Side-chain swaps in a nanobody against a Nitrospiraceae EB domain-containing protein

The target is an EB domain-containing protein from a Nitrospiraceae bacterium.

Target sequence, possibly a single domain: MSKTIDDMKLEISDDIINNTTKCNNGLSCLSGERACLCEIEDNFNCKVLFVKPNNLQTCSYRMSFGYSYVCTCPTRKEIFRLYRI

Starting nanobody, numbered sequentially rather than by an antibody scheme: EVQLVESGGGLVQPGGSLRLSCAASGFTVSDAFVAWFRQAPGKEREGVSGIYSGEDFTYYADSVKGRFTISSDNAKNTVYLQMNSLRPEDTAVYYCARLFDDDYYYSGSGNIYYWGKGTLVTVSS

Predicted starting complex, target first:
Amino acid sequence: MSKTIDDMKLEISDDIINNTTKCNNGLSCLSGERACLCEIEDNFNCKVLFVKPNNLQTCSYRMSFGYSYVCTCPTRKEIFRLYRI
Amino acid sequence: EVQLVESGGGLVQPGGSLRLSCAASGFTVSDAFVAWFRQAPGKEREGVSGIYSGEDFTYYADSVKGRFTISSDNAKNTVYLQMNSLRPEDTAVYYCARLFDDDYYYSGSGNIYYWGKGTLVTVSS
Repeated sequence: MSKTIDDMKLEISDDIINNTTKCNNGLSCLSGERACLCEIEDNFNCKVLFVKPNNLQTCSYRMSFGYSYVCTCPTRKEIFRLYRI
Repeated sequence: EVQLVESGGGLVQPGGSLRLSCAASGFTVSDAFVAWFRQAPGKEREGVSGIYSGEDFTYYADSVKGRFTISSDNAKNTVYLQMNSLRPEDTAVYYCARLFDDDYYYSGSGNIYYWGKGTLVTVSS
């Protein structure tokens, strides 16, 4: 399996990125790598995301909600909306 | 200015019921995801139930499914949490929060969390 793309980067509107002002992880999710993306457990109309944290990293946009987490990150939500990952 | 004001907390015996209210101002409840959180002494704040009434979406933590019901009255701009079959482990300060609204992609204020001051629920015999 080969990755030959010089810059693997998800393309997200600058307005959304600039409004994602509280990210603790340098917007590493824009790489598209699975280690940088919380797994999506469920979603509703791509607007409410429930996630399973991959690495238990500190994240200002992730909040405990029962046995799951709700994600409110504008960038992460847009990645899911556009790329379904 | 966005404000969330909780009410309806109190002391209740196990098996009893309470209805919490969250009166919102400065935003339209139906354009937002509004949720109830709770925090018991010595524990982390946890989400209990959420509503995104503009999308006909409700969500419940597993520990409260079948006992709690979230609803909204959009004409009063108010979210409710009906709590039935209350247990001692439901004892906590309950907070109403707006987690995001429909403008959050294009407005910084749309992705800012707003919290109420909380209302205490004590379930004790």

All structures and binding effects here are computed predictions, not laboratory measurements.

1. Y105K swaps a CDR3 tyrosine that rests against target Ile16. In silico, the variant's affinity is on par with that of the starting design, which remains the current lead. Lys105 finds no lasting partner, so the contact with that target helix seems to be worth little.

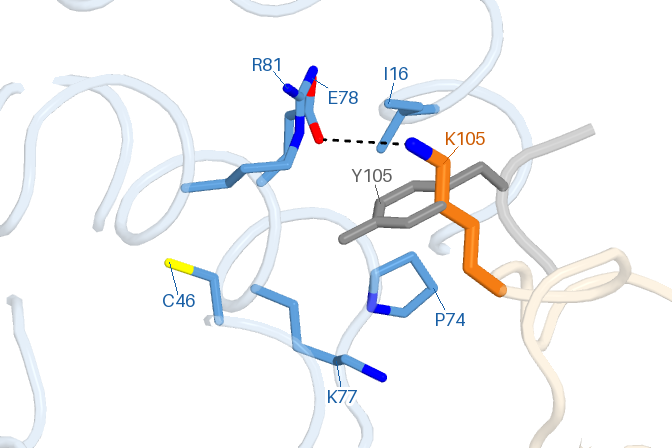
Y105K, with the old side chain in gray, the new one in orange, and target Ile16, Cys46, Pro74, Lys77, Glu78 and Arg81 in blue. Only one of the repeated predictions is pictured each time, with dashes for its possible hydrogen bonds; the text counts only contacts that most of the models share.

2. A35V enlarges a CDR1 alanine that touches target Phe65. The variant's predicted binding parallels the current lead's. Val35 still meets Phe65, but binder Phe37 loses that residue and binder Trp115 loses target Met63. The added bulk may simply trade one hydrophobic contact for others.

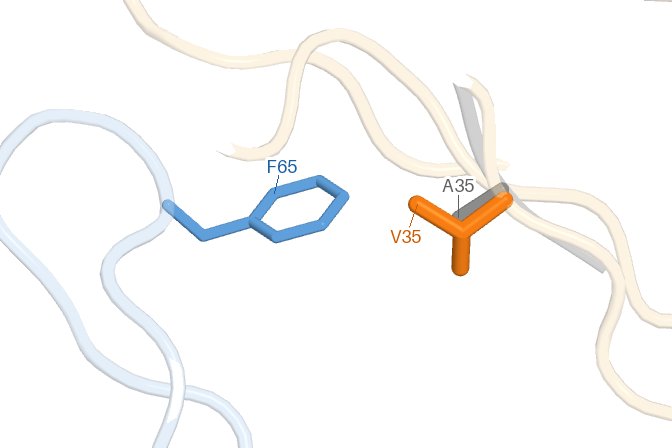
A35V with target Phe65.

3. L99P replaces a CDR3 leucine that only grazes target Met63, Val70 and Thr72. In terms of modelled binding, this is a step backward. Pro99 sits against Met63, while binder Phe33 and Phe100 pick up target Phe65 and Val70, respectively. These gains don't explain the decline, though proline's restricted backbone may suit this position poorly.

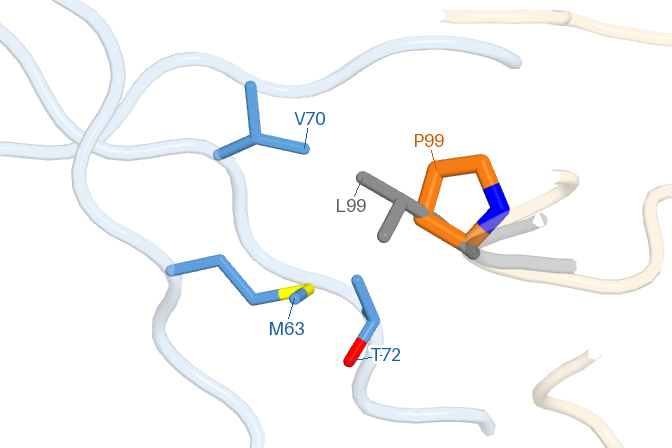
L99P with target Met63, Val70 and Thr72.

4. F100T removes a CDR3 ring that lies against target Lys47 and Thr72. Computed affinity is level with the current lead's. Thr100 just brushes target Lys47 and Val48, and binder Phe33 gains target Phe50. Either the ring contributes little, or the new aromatic contact makes up for it.

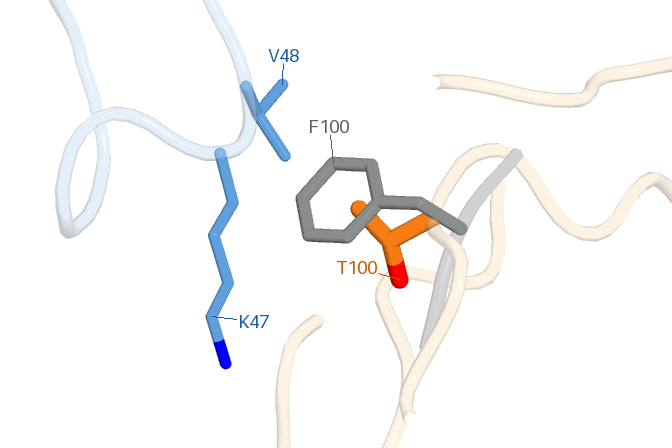
F100T with target Lys47 and Val48, the old binder superimposed on the new pose.

5. Y59G+Y104D+G108R changes CDR2 and CDR3 together. Binder Tyr59 packs against target Phe50 and Phe65, Tyr104 leans on target Lys77, and Gly108 skims target Asn19. The variant is predicted to underperform the current lead, and it has no reliable bound structure. Stripping a ring away from two phenylalanines is a plausible cost, but the three swaps can't be separated.

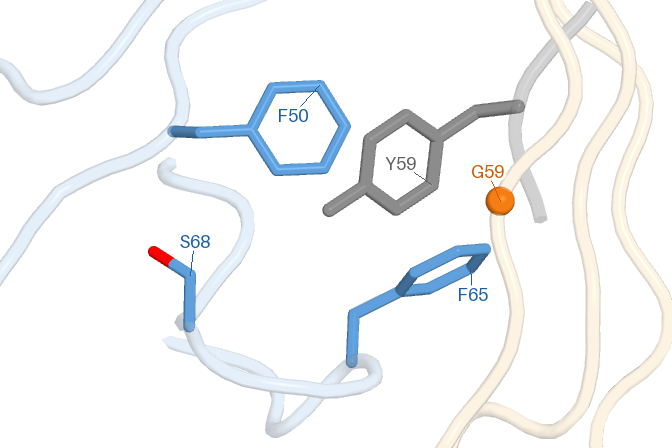
Y59G with target Phe50, Phe65 and Ser68.

6. Y59F+D102E+Y104D keeps the ring that faces target Phe50 and Phe65, lengthens a CDR3 aspartate lightly touching target Lys47, and repeats the swap beside target Lys77. For predicted binding, this is a setback, again without a trustworthy pose. Y104D is common to both triple variants, which makes it a suspect, although the missing hydroxyl at 59 or the longer acid at 102 could also matter.

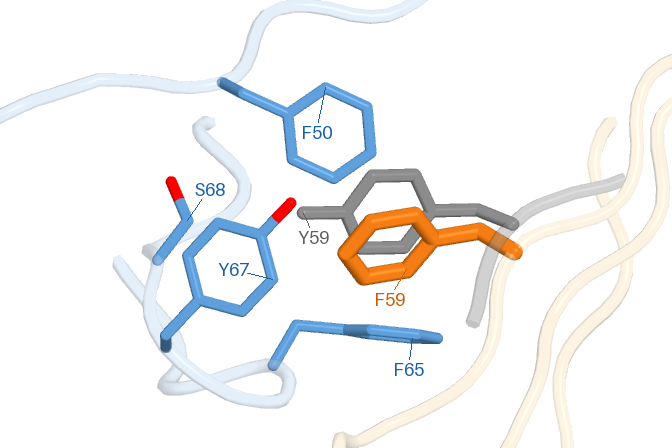
Y59F with target Phe50, Phe65, Tyr67 and Ser68.

7. Y59D alone puts a short acid in place of the tyrosine on target Phe50 and Phe65. In silico, affinity falls far below the current lead's, and no convincing pose emerges. This time position 59 is isolated. A carboxylate is costly to bury and offers little nonpolar surface, so it is probably a poor match for this aromatic patch.

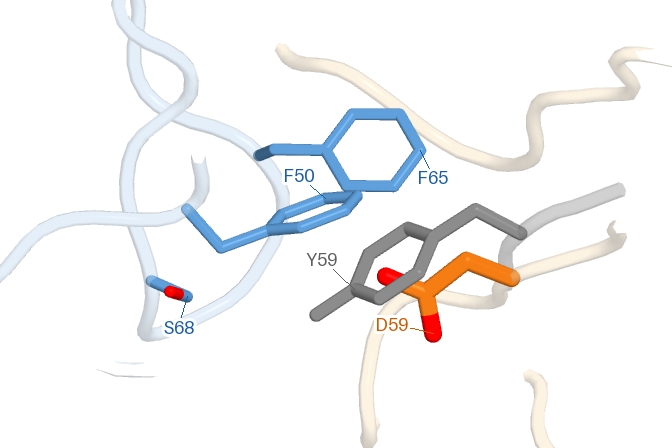
Y59D with target Phe50, Phe65 and Ser68.

8. F100P returns to the CDR3 phenylalanine on target Lys47 and Thr72. The variant outperforms the current lead in predicted binding and takes its place. Pro100 keeps Thr72, and contacts shift elsewhere: binder Phe33 gains target Phe50, framework Arg45 gains target Met63, and target Phe65 meets binder Ala61 while losing binder Ala35. Since threonine here was neutral, removing the aromatic ring is apparently not enough. Proline may hold the loop in a shape that seats the whole binding face better.

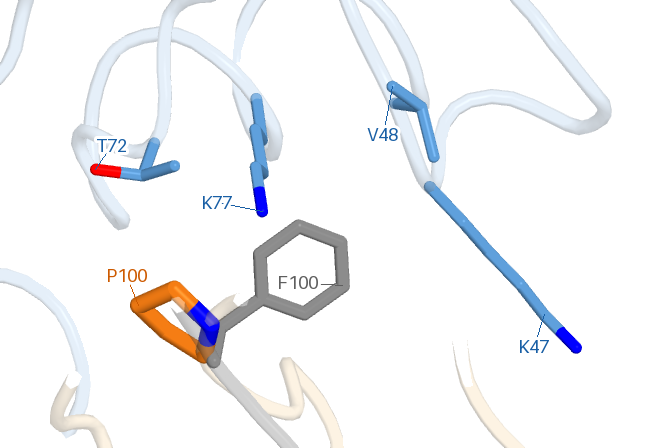
F100P with target Lys47, Val48, Thr72 and Lys77.

9. F57W, made with Pro100 in place, enlarges a CDR2 ring that now contacts target Phe44 and Phe50. In terms of computed binding, it is neither a gain nor a loss. Trp57 touches the same pair, suggesting that extra aromatic surface has little to add here.

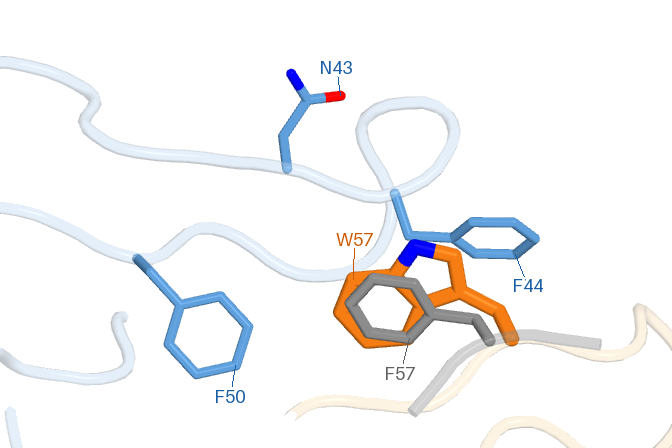
F57W with target Asn43, Phe44 and Phe50.

10. F33M+G50R+F57G alters CDR1 and CDR2. Binder Phe33 rests on target Val48 and Phe50, binder Gly50 grazes target Phe65, and binder Phe57 covers target Phe44 and Phe50. Predicted affinity drops sharply relative to the current lead, leaving no dependable pose. The variant removes two rings and brings a bulky charge toward a hydrophobic surface, and any of these changes could be responsible.

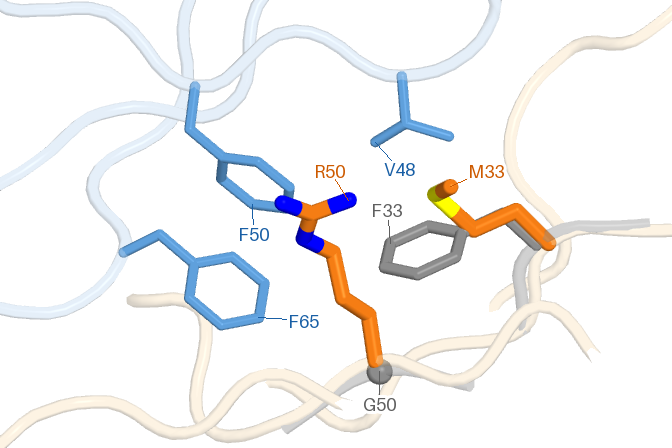
F33M and G50R with target Val48, Phe50 and Phe65, the variant superimposed on the earlier design's pose.

11. V29S+Y52F+P100E swaps a CDR1 valine with no stable target contact, a CDR2 tyrosine on target Phe44 and Lys47, and the proline on target Thr72. Modelled binding falls short of the current lead's. Ser29 stays out of contact, Phe52 keeps only Phe44, and Glu100 lies against Lys47. In CDR3, Leu99 loses target Thr72, Asp102 loses its salt bridge to target Lys77, and Tyr113 loses target Met63. That loosening would fit a structural role for Pro100, but the other swaps may share the blame.

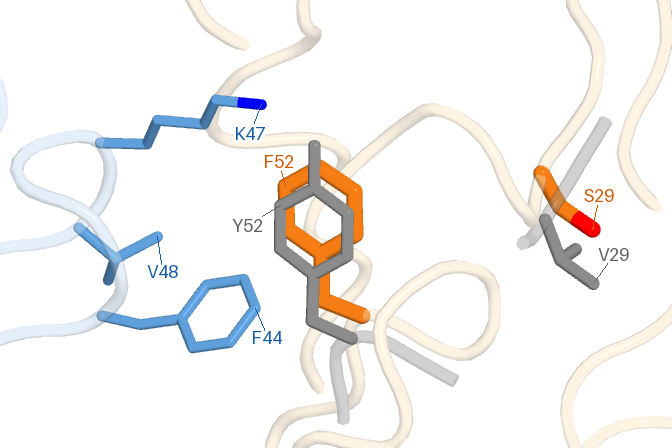
Y52F and V29S with target Phe44, Lys47 and Val48.

12. S107T adds a methyl group to a CDR3 serine that has no regular partner on the target. Predicted binding neither improves nor suffers. Thr107 doesn't engage the target either, which is probably why this conservative swap makes no clear difference.

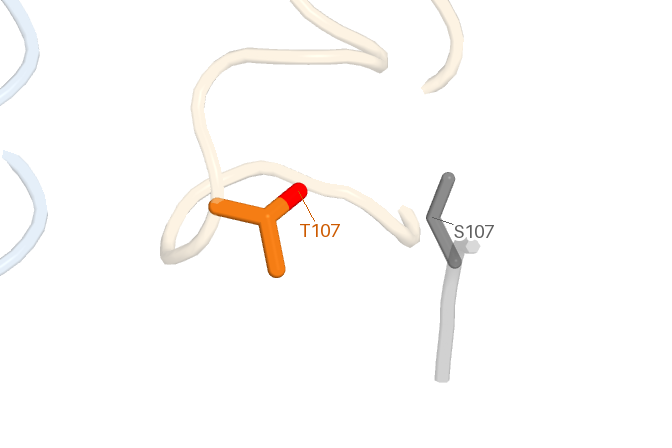
S107T, with the old binder superimposed on the new pose and no target residue near enough to draw.

13. F57V shrinks the CDR2 side chain lying on target Phe44 and Phe50. In silico, affinity roughly matches the current lead's. Val57 retains only Phe44, which also gains binder Tyr59 and loses binder Glu55. A ring at 57 looks dispensable, perhaps because Tyr59 can cover some of the same surface.

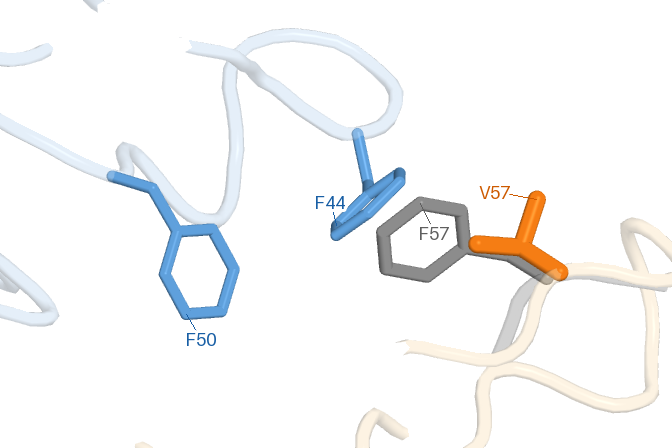
F57V with target Phe44 and Phe50.

14. D102W replaces the CDR3 aspartate that forms a salt bridge with target Lys77. The variant's computed binding parallels the current lead's. Trp102 packs against that lysine instead, and binder Ala61 loses target Phe65. Lysine offers a hydrocarbon chain as well as a charge, so one kind of contact may be standing in for the other.

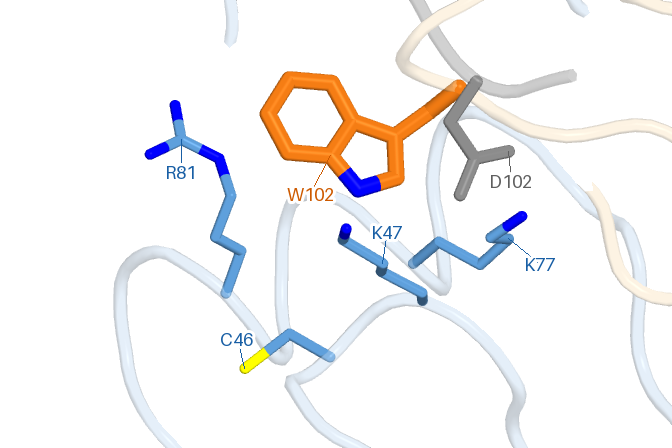
D102W with target Cys46, Lys47, Lys77 and Arg81.

15. V29I+D56G+F57K changes two residues without steady target contacts, plus the ring on target Phe44 and Phe50. In terms of predicted binding, it is an improvement, and all three swaps join the current lead. Lys57 still lies along Phe44, while adding a salt bridge to target Asp42 and a hydrogen bond to the backbone of target Asn43. Binder Phe33 gains Phe44 and binder Tyr52 hydrogen-bonds to target Asn45, although binder Glu55 loses Phe44 and binder Tyr113 loses target Thr72. Lysine plausibly suits this strand because it serves both its nonpolar and polar groups, which neither tryptophan nor valine did. Ile29 and Gly56 remain out of contact but could reshape their loops, so Lys57 can't take sole credit.

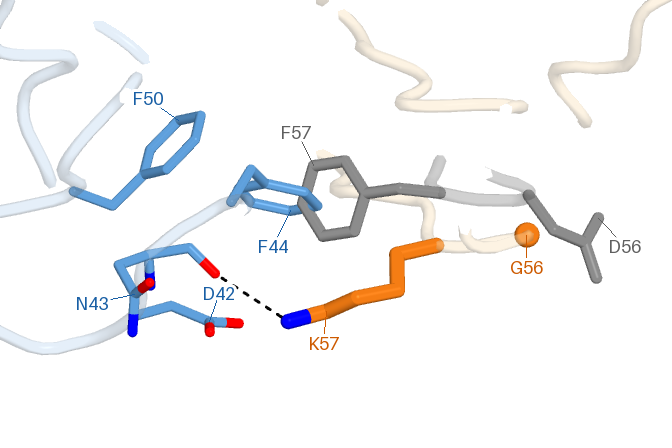
F57K and D56G with target Asp42, Asn43, Phe44 and Phe50.

16. P100F restores the original phenylalanine where proline touches target Thr72. Computed affinity declines steeply from the current lead. Phe100 makes only glancing contact with target Lys47, Val48 and Lys77. Over in CDR2, Tyr52 loses both its packing and its hydrogen bond with target Asn45, and Tyr59 loses a hydrogen bond to target Glu41. This supports the idea that Pro100 helps position the binder well beyond its own small contact.

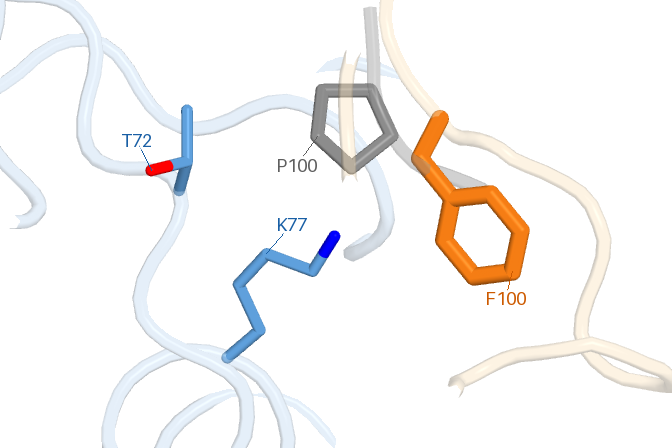
P100F with target Thr72 and Lys77.

17. Y52W enlarges the CDR2 tyrosine that touches target Phe44 and hydrogen-bonds to target Asn45. The variant is predicted to outperform the current lead, and the swap is kept. Trp52 gives up that hydrogen bond but spans target Phe44, Asn45 and Lys47. Binder Glu55 now hydrogen-bonds to the Asn45 backbone, and binder Leu99 gains target Val70. The broader indole probably covers this turn between strands more fully than a single ring can.

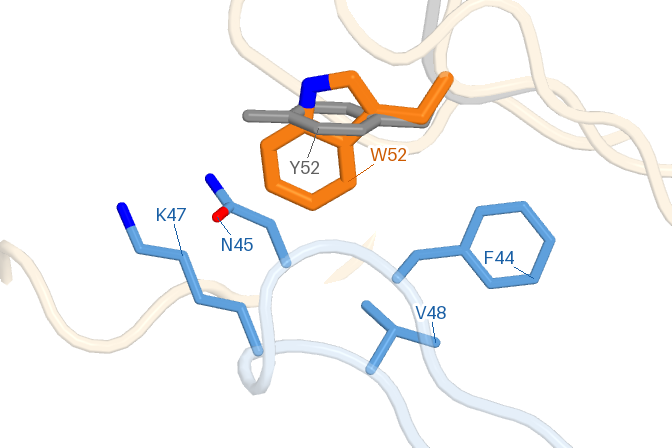
Y52W with target Phe44, Asn45, Lys47 and Val48.

18. S109K+N111D+Y113V alters three CDR3 residues. Ser109 has no consistent contact, Asn111 sits against target Tyr61 and Pro74, and Tyr113 rests on target Met63. For modelled binding, this is a step backward. Lys109 finds no partner, Asp111 keeps the old contacts and adds a salt bridge to target Lys22, and the backbone of binder Pro100 gains a hydrogen bond to target Lys77. However, Val113 hardly reaches target Met63 or Thr72, binder Arg45 loses Met63, and binder Tyr59 loses its hydrogen bond to target Glu41. The lost packing around Met63 may outweigh the polar gains, though no swap is tested alone.

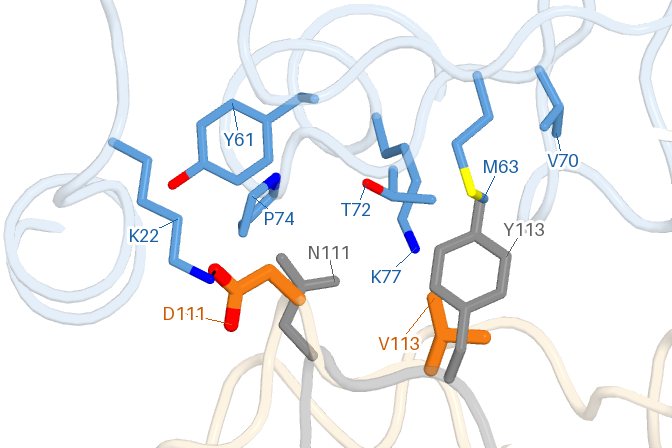
N111D and Y113V with target Lys22, Tyr61, Met63, Val70, Thr72, Pro74 and Lys77.

The best design overall is variant 17, carrying V29I+Y52W+D56G+F57K+F100P. It is predicted to bind far better than the starting nanobody, with a confidently modelled interface.

Final sequence: EVQLVESGGGLVQPGGSLRLSCAASGFTISDAFVAWFRQAPGKEREGVSGIWSGEGKTYYADSVKGRFTISSDNAKNTVYLQMNSLRPEDTAVYYCARLPDDDYYYSGSGNIYYWGKGTLVTVSS

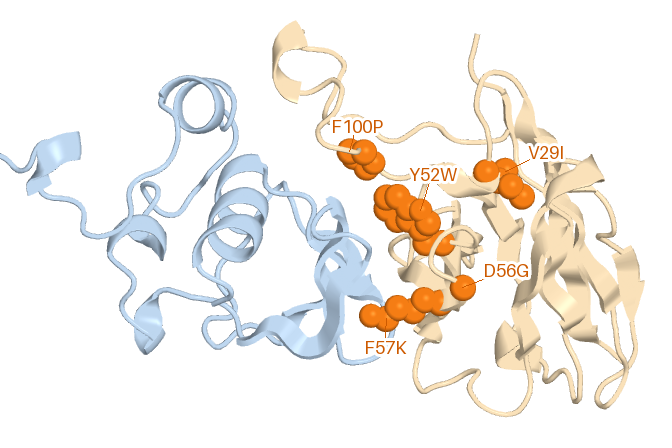
The final complex, with the target in pale blue, the binder in pale orange and the side chains that differ from the start as orange spheres.

The predictions favor a binder that covers the hydrophobic strand residues of the target: Phe44, Val48, Phe50, Met63 and Phe65. On the binder, Phe33, Trp52 and Tyr59 supply much of that cover, while Phe37, Arg45, Tyr113 and Trp115 gather around target Met63. The framework also contributes a backbone hydrogen bond from Gly47 to target Ser64.

The clearest predicted preferences on the binder are proline at 100, apparently for loop shape, and tryptophan at 52 for broad packing. Tyrosine is worth keeping at 59, where it combines aromatic contacts with hydrogen bonds to target Glu41 and Ser68. At 57, a lysine reaching target Asp42 is favored, at least alongside Ile29 and Gly56. The single swaps tried at 35, 102, 105 and 107 make little difference.

The predictions argue against aspartate at 59, proline at 99 and a return to phenylalanine at 100. More tentatively, since the evidence comes from combined swaps, they discourage removing several interface rings at once, placing an acid at 104, or giving up packing on target Met63 in exchange for a salt bridge.